A tyrosine near the N terminus of the target, a ChrR-like cupin domain-containing protein, offered its aromatic ring to a cluster of binder side chains. The binder was a largely helical minibinder of 71 residues.

Target sequence: MPGTYFKLLFCDLVSGNFTLLLKVDPNIKAAIHWHLHNTEAYIIEGGFYYEDGDDKGYAGYYTCESAGAIHEPFTAPEGVTMLAISHGPIGGYTDDGQLALMADARLHYLMARENGAVEFTTLVDYTHGSL

Starting binder: DFEEQVQEVINAKSNEEFLEKLTEFMKDNGFSEEQIEKVISKLIKLNEEGYVLAHPQLFFLFFLNKYLKKQ

A model of the two together, with the target as the first chain:
């Protein structure tokens, strides 16, 4: 999904859980697919809605994307910022609907580290430095 | 040459390299300093706040699509 930014707050390489602040640019149409586990979100700013206009999420709302759910949300004109608590990998889709990426806790940590963005990250790592 | 410029941005290996290549791409393709500053300063500010652009390649392709449509 273009215009998606994350700030990794917590990363547990043992359980596979991670918590991030997620920002998405205004007016982005994206498919979000939560594989294996639920992803919980609390909307801090802006919001999103689905194509049929149901299941809206705005600031102050809690949402949970169930495992295996496939939705095509639109971000509001002001974009969205949310606290996301993922209990497993997140799937990413191409514009033509093909599953292109599975991003787990380890991948998020490696991406954040590559970009010098782990200052705010609490890491649980019992791999004894295998990162 | 244009295709080479596109490939240099797509092949960036970090957000830092991406920002450098995106800036260079915009300069080489006639974007004003104001346009460049608007895009780049946003990405820099987010990175300074600890945010990582998750999909730089998709961001750039989306940016290209908008740029080409406006010509």
């Amino acid at each position: 999904m273009p215009g998606t930014y994350f700030k990794l707050l917590f990363c547990d390489l043992v359980s596979g859980n991670f918590t991030l602040l997620l920002k998405v640019d205004p007016n982005i149409k994206a498919a979000i697919h939560w594989h294996l586990h639920n992803t919980e979100a609390y909307i801090i700013e802006g919001g999103f809605y689905y194509e049929d206009g149901d299941d809206k999420g705005y600031a102050g709302y809690y949402t949970c994307e169930s495992a295996g759910a496939i939705h095509e949300p639109f971000t509001a004109p002001e974009g969205v910022t949310m606290l996301a608590i993922s209990h497993g990998p997140i799937g990413g889709y191409t514009d033509d609907g093909q599953l292109a990426l599975m991003a787990d806790a380890r991948l998020h940590y490696l991406m954040a580290r590559e970009n010098g963005a782990v200052e705010f990250t609490t890491l649980v790592d019992y791999t004894h430095g295998s990162l | 040459d244009f295709e080479e410029q596109v490939q240099e941005v797509i092949n960036a290996k970090s957000n830092e390299e991406f920002l450098e290549k995106l800036t260079e791409f915009m300069k080489d393709n006639g974007f004003s300093e104001e346009q460049i500053e608007k895009v780049i300063s946003k990405l820099i500010k987010l990175n300074e706040e600890g945010y990582v652009l998750a999909h730089p390649q998709l961001f750039f392709l989306f940016f290209l699509n908008k740029y080409l449509k406006k010509q």

That tyrosine, Tyr5, lay on a target strand and was met by the binder's Leu43 and Leu46, from helix 3, and by Tyr51 and Leu53, from the following loop. The same loop paired backbone to backbone with the strand, binder Val52 with target Phe6 and binder Ala54 with target Thr4. Binder helix 4 rested on the target's Met1 and Pro2, and helix 2 reached the target's Asn115.

None of these binders was made or assayed, and every structure and binding effect here is a computed prediction. Each mutant was compared with the parent, meaning the best design up to that point.

## Mutant 1: position 46

Swapping leucine 46 to isoleucine left predicted affinity about where it was. In helix 3, the leucine had lain against the target's Tyr5 and Lys23, whereas isoleucine reached only Tyr5. The Lys23 contact therefore seemed dispensable as long as a hydrophobic side chain still met the ring. The starting design remained the parent.

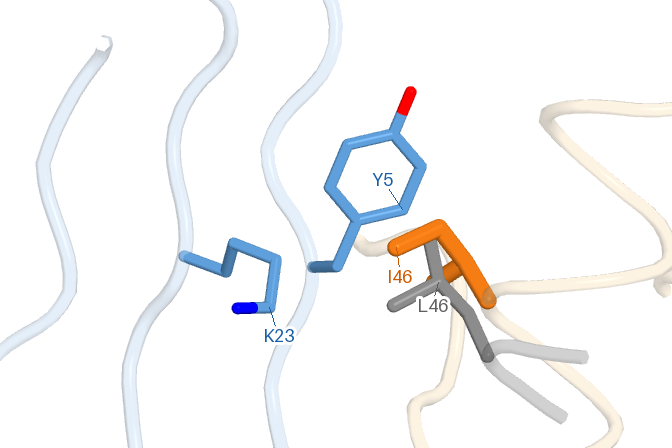
Leucine 46 to isoleucine, with the old side chain in gray, the new one in orange, and the target's Tyr5 and Lys23 in blue. Here and below, any dashes link polar atoms that lie close in one sampled model; the text goes by what most predictions agree on, which may be fewer bonds.

## Mutant 2: position 49

Predicted affinity was essentially unchanged by glutamate 49 to glutamine, and the swap was not kept. Both versions of this helix 3 residue used their backbone to hydrogen-bond to the target's Lys7. A main-chain bond needs no particular side chain, which may be why the negative charge was not missed.

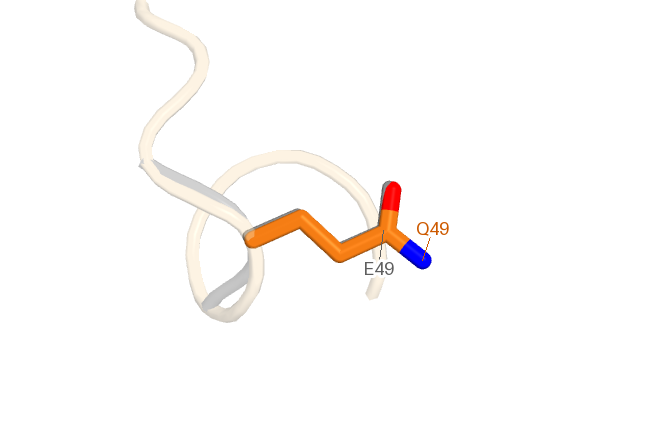
Glutamate 49 to glutamine, with no target residue near enough to be drawn.

## Mutant 3: position 15

Asparagine 15 to glutamine made no appreciable difference to predicted affinity. From helix 2, either amide rested against the target's Asn115 and made a backbone hydrogen bond to it. In this parent, which was retained, there appeared to be room for the extra methylene.

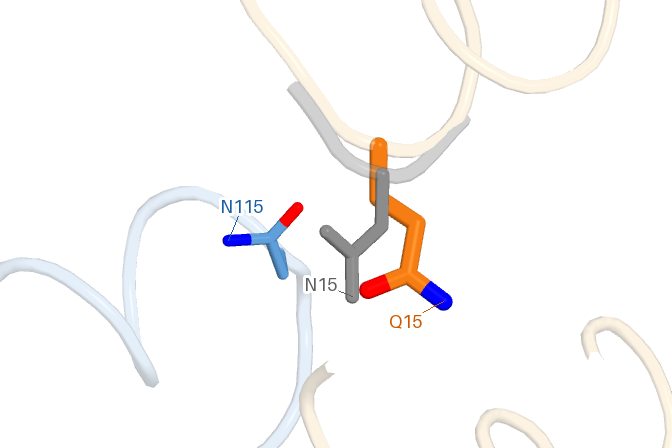
Asparagine 15 to glutamine, beside the target's Asn115.

## Mutant 4: position 46

Changing leucine 46 to glycine lowered predicted affinity. The leucine had covered the target's Tyr5 and Lys23, and without it the binder could not be placed on the target with confidence. Since isoleucine had been tolerated, the likely causes were lost hydrophobic bulk against Tyr5, a helix loosened by glycine, or both. Leucine stayed.

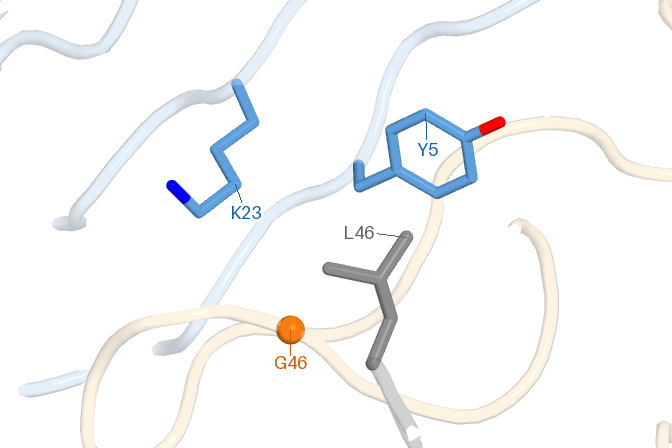
Leucine 46 to glycine, with the mutant laid onto the parent's pose near the target's Tyr5 and Lys23.

## Mutant 5: position 16

Changing glutamate 16 to phenylalanine raised predicted affinity. Neither residue made a lasting contact with the target from this helix 2 position, so the contacts did not explain the gain. Trading a charge for an aromatic ring may have acted indirectly, through the binder's own packing. This mutant became the parent.

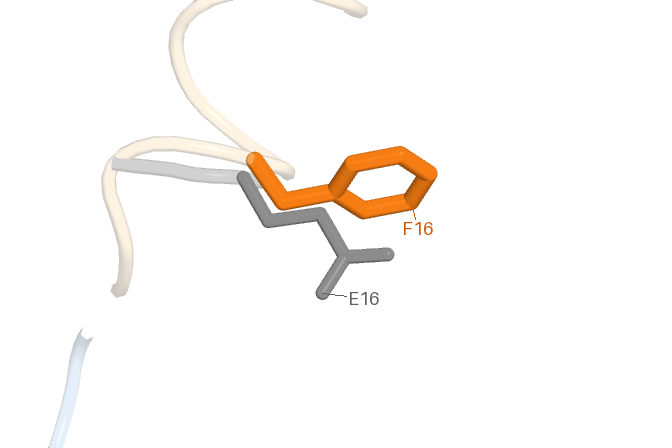
Glutamate 16 to phenylalanine, with no target residue within drawing range.

## Mutant 6: positions 14, 49 and 51

Three swaps came together, serine 14 to aspartate, glutamate 49 to aspartate and tyrosine 51 to tryptophan, and predicted affinity stayed about level. In a loop, binder Ser14 had grazed the target's Asn115, and aspartate brushed Glu114 as well. Position 49 kept its backbone hydrogen bond to target Lys7.

Binder Tyr51 had nestled among the target's Tyr5, Phe6, Lys7, Leu21 and Lys23, and the larger tryptophan kept these and added Leu22. Elsewhere, binder Val52, His55 and Leu58 lost their packing against target Ala112, Met1 and Pro2, respectively. The site seemed able to hold either aromatic ring, although gains and losses among the swaps could have cancelled. None was carried forward.

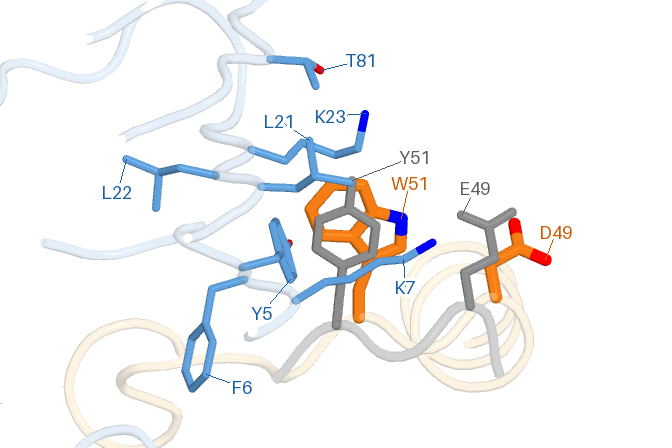
Tyrosine 51 to tryptophan and glutamate 49 to aspartate, with target residues including Tyr5, Phe6, Lys7, Leu21, Leu22 and Lys23.

## Mutant 7: positions 38, 59 and 62

Lysine 38 to glutamate, phenylalanine 59 to tyrosine and phenylalanine 62 to arginine together gave higher predicted affinity. Position 38, in helix 3, had no stable contact with the target before or after. In helix 4, Phe59 had only skimmed the target's Pro2, Gly3, Tyr5 and Asp25, while tyrosine settled onto Met1, Pro2 and Gly3.

Binder Phe62 had leaned on the target's Pro2 and Ile28. Arginine still lay against Pro2 and also hydrogen-bonded to the backbone of Pro2 and Lys29. Loops often leave carbonyl oxygens exposed, and a long side chain tipped with hydrogen-bond donors is well suited to reach them.

Nearby, binder Val39 gained contact with target Met1, His55 and Leu58 lost it, and Leu58 also left Pro2. This mutant alone could not show which swap was responsible, and all three passed into the new parent.

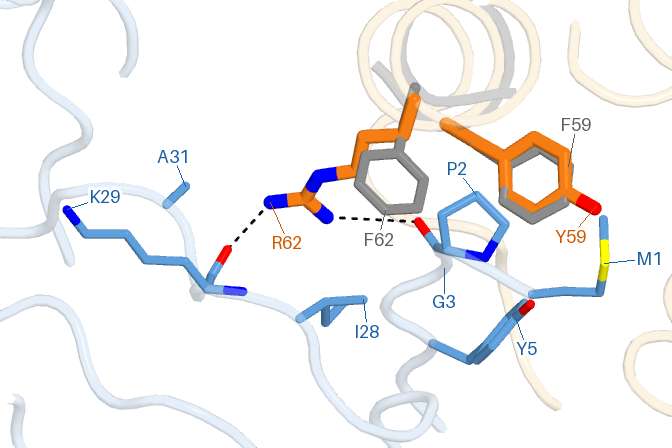
Phenylalanine 59 to tyrosine and phenylalanine 62 to arginine, with target residues including Met1, Pro2, Gly3, Ile28 and Lys29.

## Mutant 8: position 52

With the swap of valine 52 to leucine, predicted affinity fell. Leucine preserved this loop residue's backbone pairing with target Phe6 and its packing against Phe6, Ala112 and Asn115. The differences lay farther away: binder Tyr59 gained a hydrogen bond to the backbone of target Met1 and Arg62 a salt bridge to target Asp95, while Val39 came off Met1 and Arg62 stopped packing against Pro2.

The local contacts gave no clear reason for the drop. Possibly the compact, beta-branched valine suited the strand-like backbone better, and the longer leucine nudged the binder out of its seat. Valine was kept.

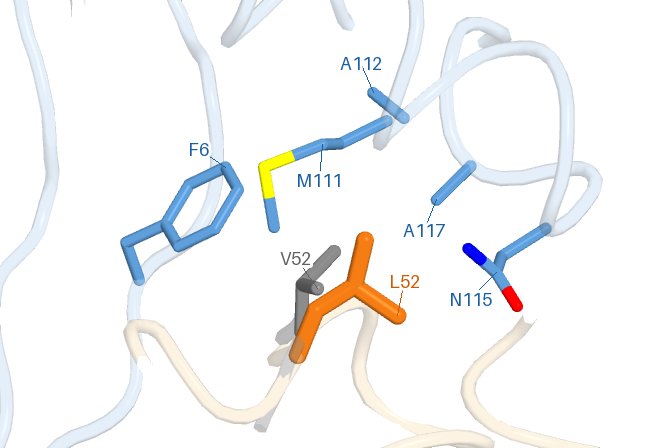
Valine 52 to leucine, among the target's Phe6, Met111, Ala112, Asn115 and Ala117.

## Mutant 9: position 54

After the swap of alanine 54 to isoleucine, predicted affinity was higher. In the parent, this loop alanine paired with the backbone of target Thr4 and packed against that residue alone. Isoleucine held the same hydrogen bond and spread its contact to Tyr5 and Phe6. It probably covered nonpolar surface that a methyl group had left open, with a branched shape that favors an extended backbone. Ile54 was carried forward.

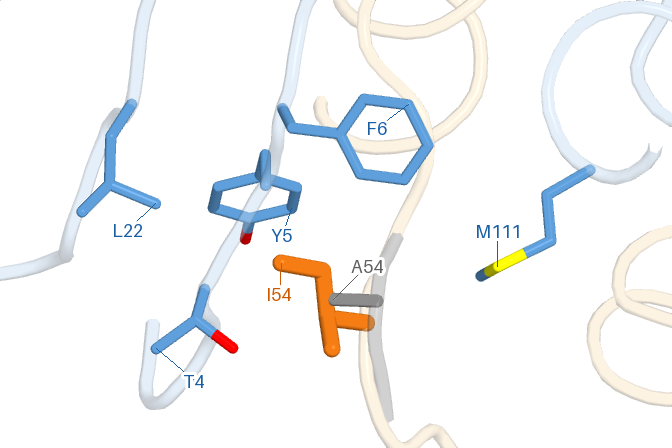
Alanine 54 to isoleucine, with the target's Thr4, Tyr5, Phe6, Leu22 and Met111.

## Mutant 10: position 15

Asparagine 15 to glutamine, repeated on the current parent, gave lower predicted affinity and was dropped. Here binder Asn15 hydrogen-bonded to target Asn115 through its side chain, and glutamine kept the packing but lost that bond. Binder Arg62 also lost its bond to the backbone of target Pro2, and Phe63 replaced Lys42 against target Met1.

The same swap had been neutral in mutant 3, where the bond came from the backbone. Side-chain length apparently began to matter once the amide itself was doing the bonding.

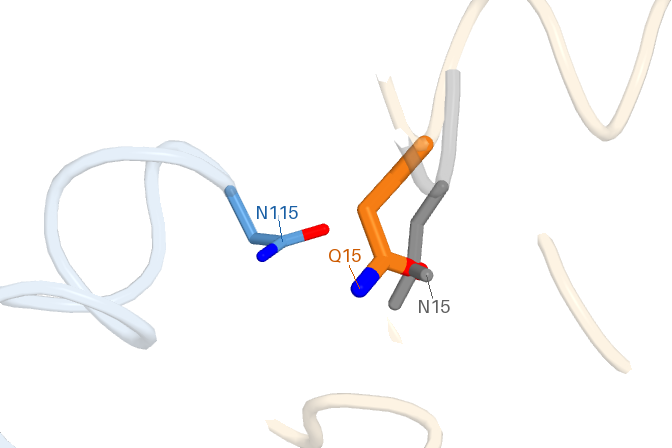
Asparagine 15 to glutamine, next to the target's Asn115.

## Mutant 11: position 52

Valine 52 to glycine sent predicted affinity far lower, and no reliable binding pose emerged. Valine had linked the target's strand, at Phe6, with its helix, at Ala112 and Asn115. Glycine could in principle make the same backbone hydrogen bond, but it offered no side chain and probably left the loop too flexible. Taken with the leucine mutant, this suggested a narrow preference for valine's size and shape. The parent was unchanged.

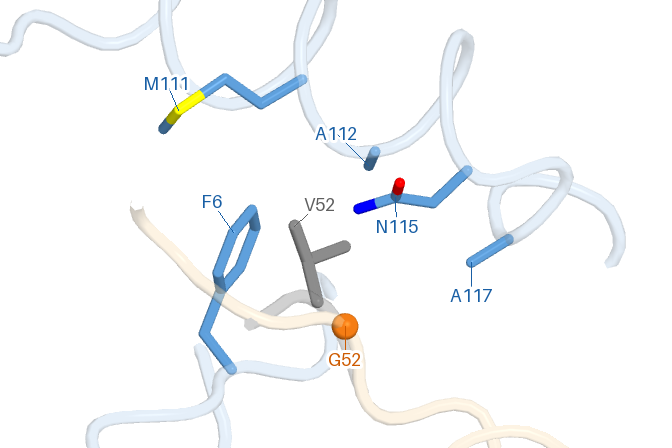
Valine 52 to glycine, with the target's Phe6, Met111, Ala112, Asn115 and Ala117.

## Mutant 12: position 1

Aspartate 1 to glycine scarcely moved predicted affinity. The binder's first residue had no persistent contact with the target in either form, consistent with a chain end that contributed little. The swap was not adopted.

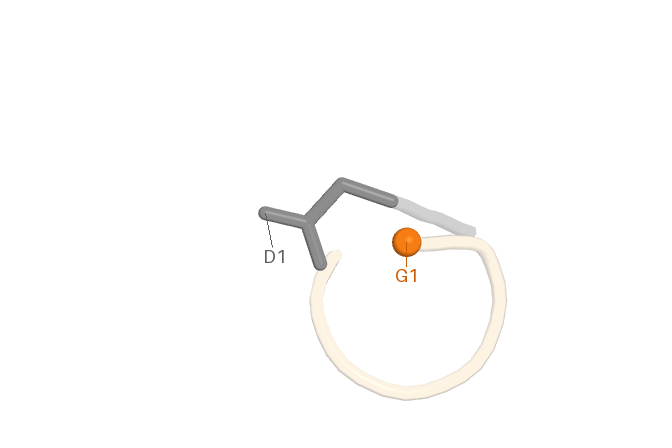
Aspartate 1 to glycine, with no target residue close enough to appear.

## Mutant 13: positions 14, 15 and 66

Combining serine 14 to asparagine, asparagine 15 to glutamine and lysine 66 to tyrosine lowered predicted affinity. Two faint contacts became firmer, as binder Asn14 packed against target Glu114 and Tyr66, in helix 4, against target Met1. Gln15 stayed on target Asn115, but bonded through its backbone in place of the side chain.

Elsewhere, binder Phe16 reached target Gly116. At target Met1, binder Phe63 gained packing and Lys42 a bond to the backbone, while Val39 and Lys42 lost their packing. Binder Arg62 again lost its hydrogen bond to Pro2. Gln15 was a plausible cause, given mutant 10, but the effects of the other swaps could not be separated. All three were discarded.

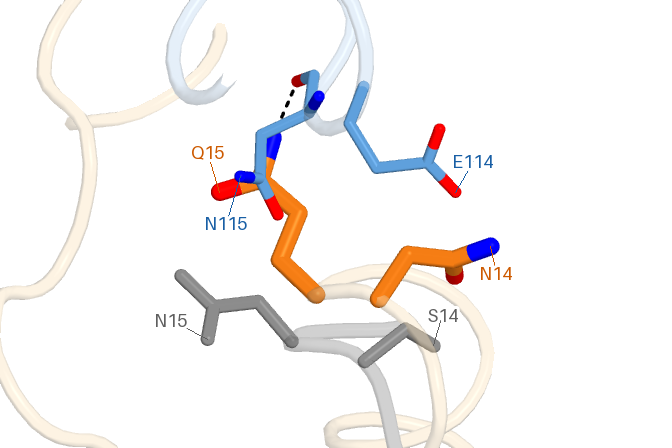
Asparagine 15 to glutamine and serine 14 to asparagine, beside the target's Glu114 and Asn115.

## Mutant 14: position 63

For phenylalanine 63 to leucine, predicted affinity came out lower. The helix 4 phenylalanine had only brushed target Pro2, whereas leucine packed against Met1. Binder Asn15 gained a backbone bond to target Asn115, and Tyr59 a bond to the backbone of Met1. However, Val39 and Lys42 came away from Met1, and Arg62 lost its bond to Pro2. The swap may have rearranged the target's N terminus at a cost greater than the new contacts repaid. Phe63 stayed.

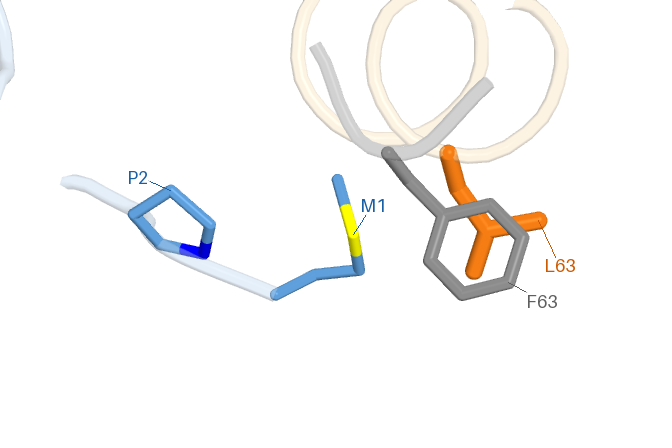
Phenylalanine 63 to leucine, near the target's Met1 and Pro2.

## Mutant 15: position 61

Leucine 61 to arginine produced much the same predicted affinity as the parent, which was kept. Neither side chain engaged the target steadily from this spot on helix 4, although binder Phe63 replaced Lys42 against target Met1. An added arginine seemed to offer little without a partner to bond to.

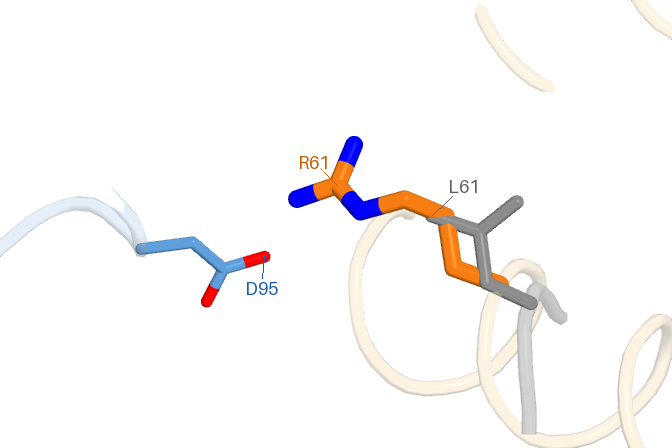
Leucine 61 to arginine, with the target's Asp95.

## Mutant 16: position 47

Swapping asparagine 47 to glycine brought predicted affinity down. From helix 3, the asparagine had hydrogen-bonded to the backbone of target Asn115, and glycine made no lasting contact. Binder Asn15 also exchanged its side-chain bond to Asn115 for a backbone one, while Phe63 and Lys66 took over from Val39 and Lys42 at target Met1. A weaker polar hold on Asn115 was a likely cause, perhaps along with a less stable helix. Asn47 was retained.

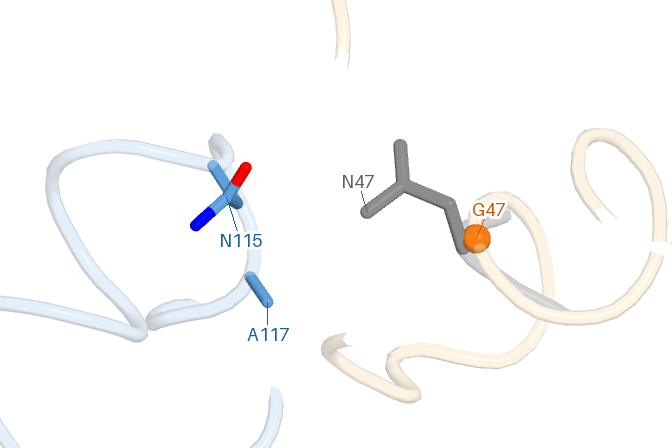
Asparagine 47 to glycine, by the target's Asn115 and Ala117.

## Mutant 17: position 62

Reverting arginine 62 to phenylalanine made predicted affinity far lower. The ring packed against the target's Pro2 and Ile28 but could not replace arginine's hydrogen bonds to the backbone of Pro2 and Lys29. Binder Val39 and Lys42 also lost target Met1, and Tyr59 lost Pro2. This isolated one swap from mutant 7 and indicated that Arg62 mattered greatly in this parent, probably by bridging two target loops. Arginine stayed.

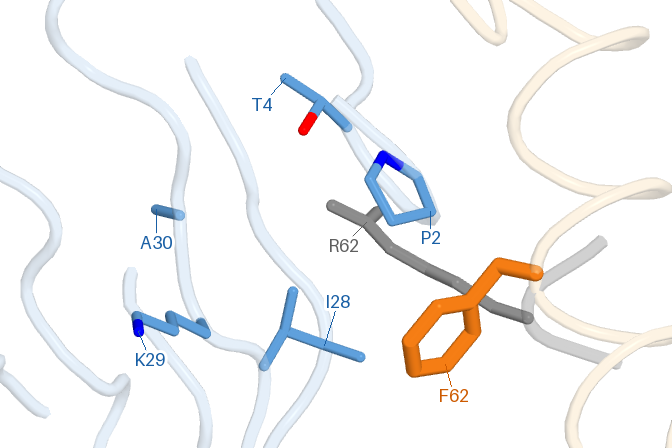
Arginine 62 to phenylalanine, with the target's Pro2, Thr4, Ile28, Lys29 and Ala30.

## Mutant 18: position 48

Glutamate 48 to arginine left predicted affinity roughly the same. Either residue, in helix 3, made only glancing contact with target Phe120, which may explain why even a charge reversal passed unnoticed. The swap was not kept.

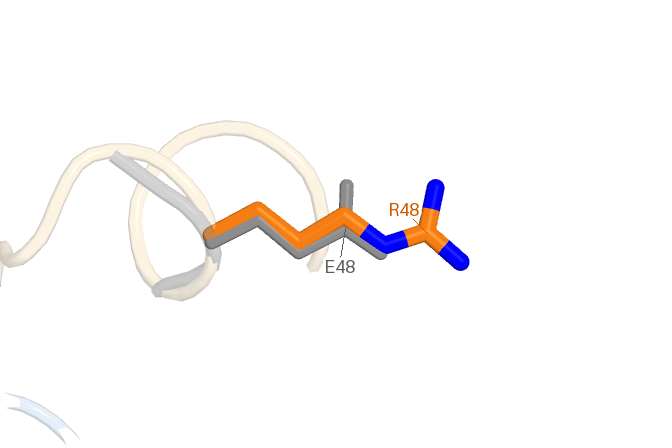
Glutamate 48 to arginine, with no target residue near enough to show.

## The final design

The best design was mutant 9, with a confidently modelled interface and far higher predicted affinity than the start. It carried glutamate 16 to phenylalanine, lysine 38 to glutamate, alanine 54 to isoleucine, phenylalanine 59 to tyrosine and phenylalanine 62 to arginine.

Final binder: DFEEQVQEVINAKSNFEFLEKLTEFMKDNGFSEEQIEEVISKLIKLNEEGYVLIHPQLYFLRFLNKYLKKQ

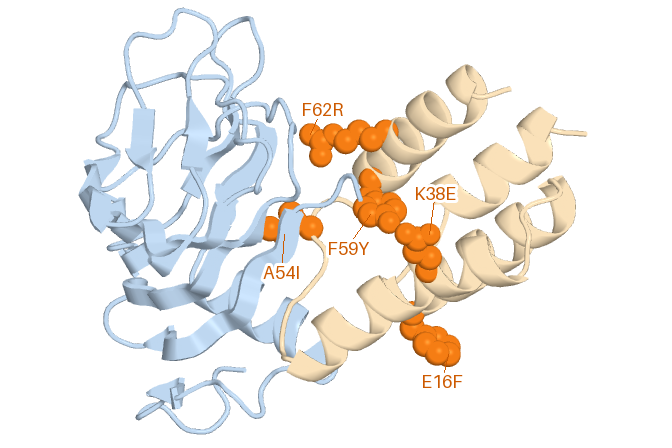
The final complex, with the target in pale blue, the binder in pale orange and the side chains that differ from the start as orange spheres.

## What the predictions favored

The predictions favored a binder loop paired with the target's strand at Thr4 and Phe6 and bearing beta-branched hydrophobic residues, valine at 52 and isoleucine at 54. Around target Tyr5, leucine or isoleucine served at binder position 46. An aromatic ring at 51 made broad contact, although tryptophan was tried there only alongside other swaps.

On the flanks, they favored side chains that hydrogen-bonded to the target: arginine at 62 for the backbone of Pro2 and Lys29, and asparagines at 15 and 47 for Asn115. Binder Phe16 helped and Phe63 was preferred to leucine, both with little or no direct contact. Tyr59 covered the target's N terminus, but neither it nor Glu38 was tested alone.

The swaps to avoid were glycine at 46, 47 or 52, leucine at 52, phenylalanine at 62, and glutamine at 15 once the asparagine's side chain was bonded. Charge changes at binder positions 1, 48, 49 and 61 made little difference to predicted affinity.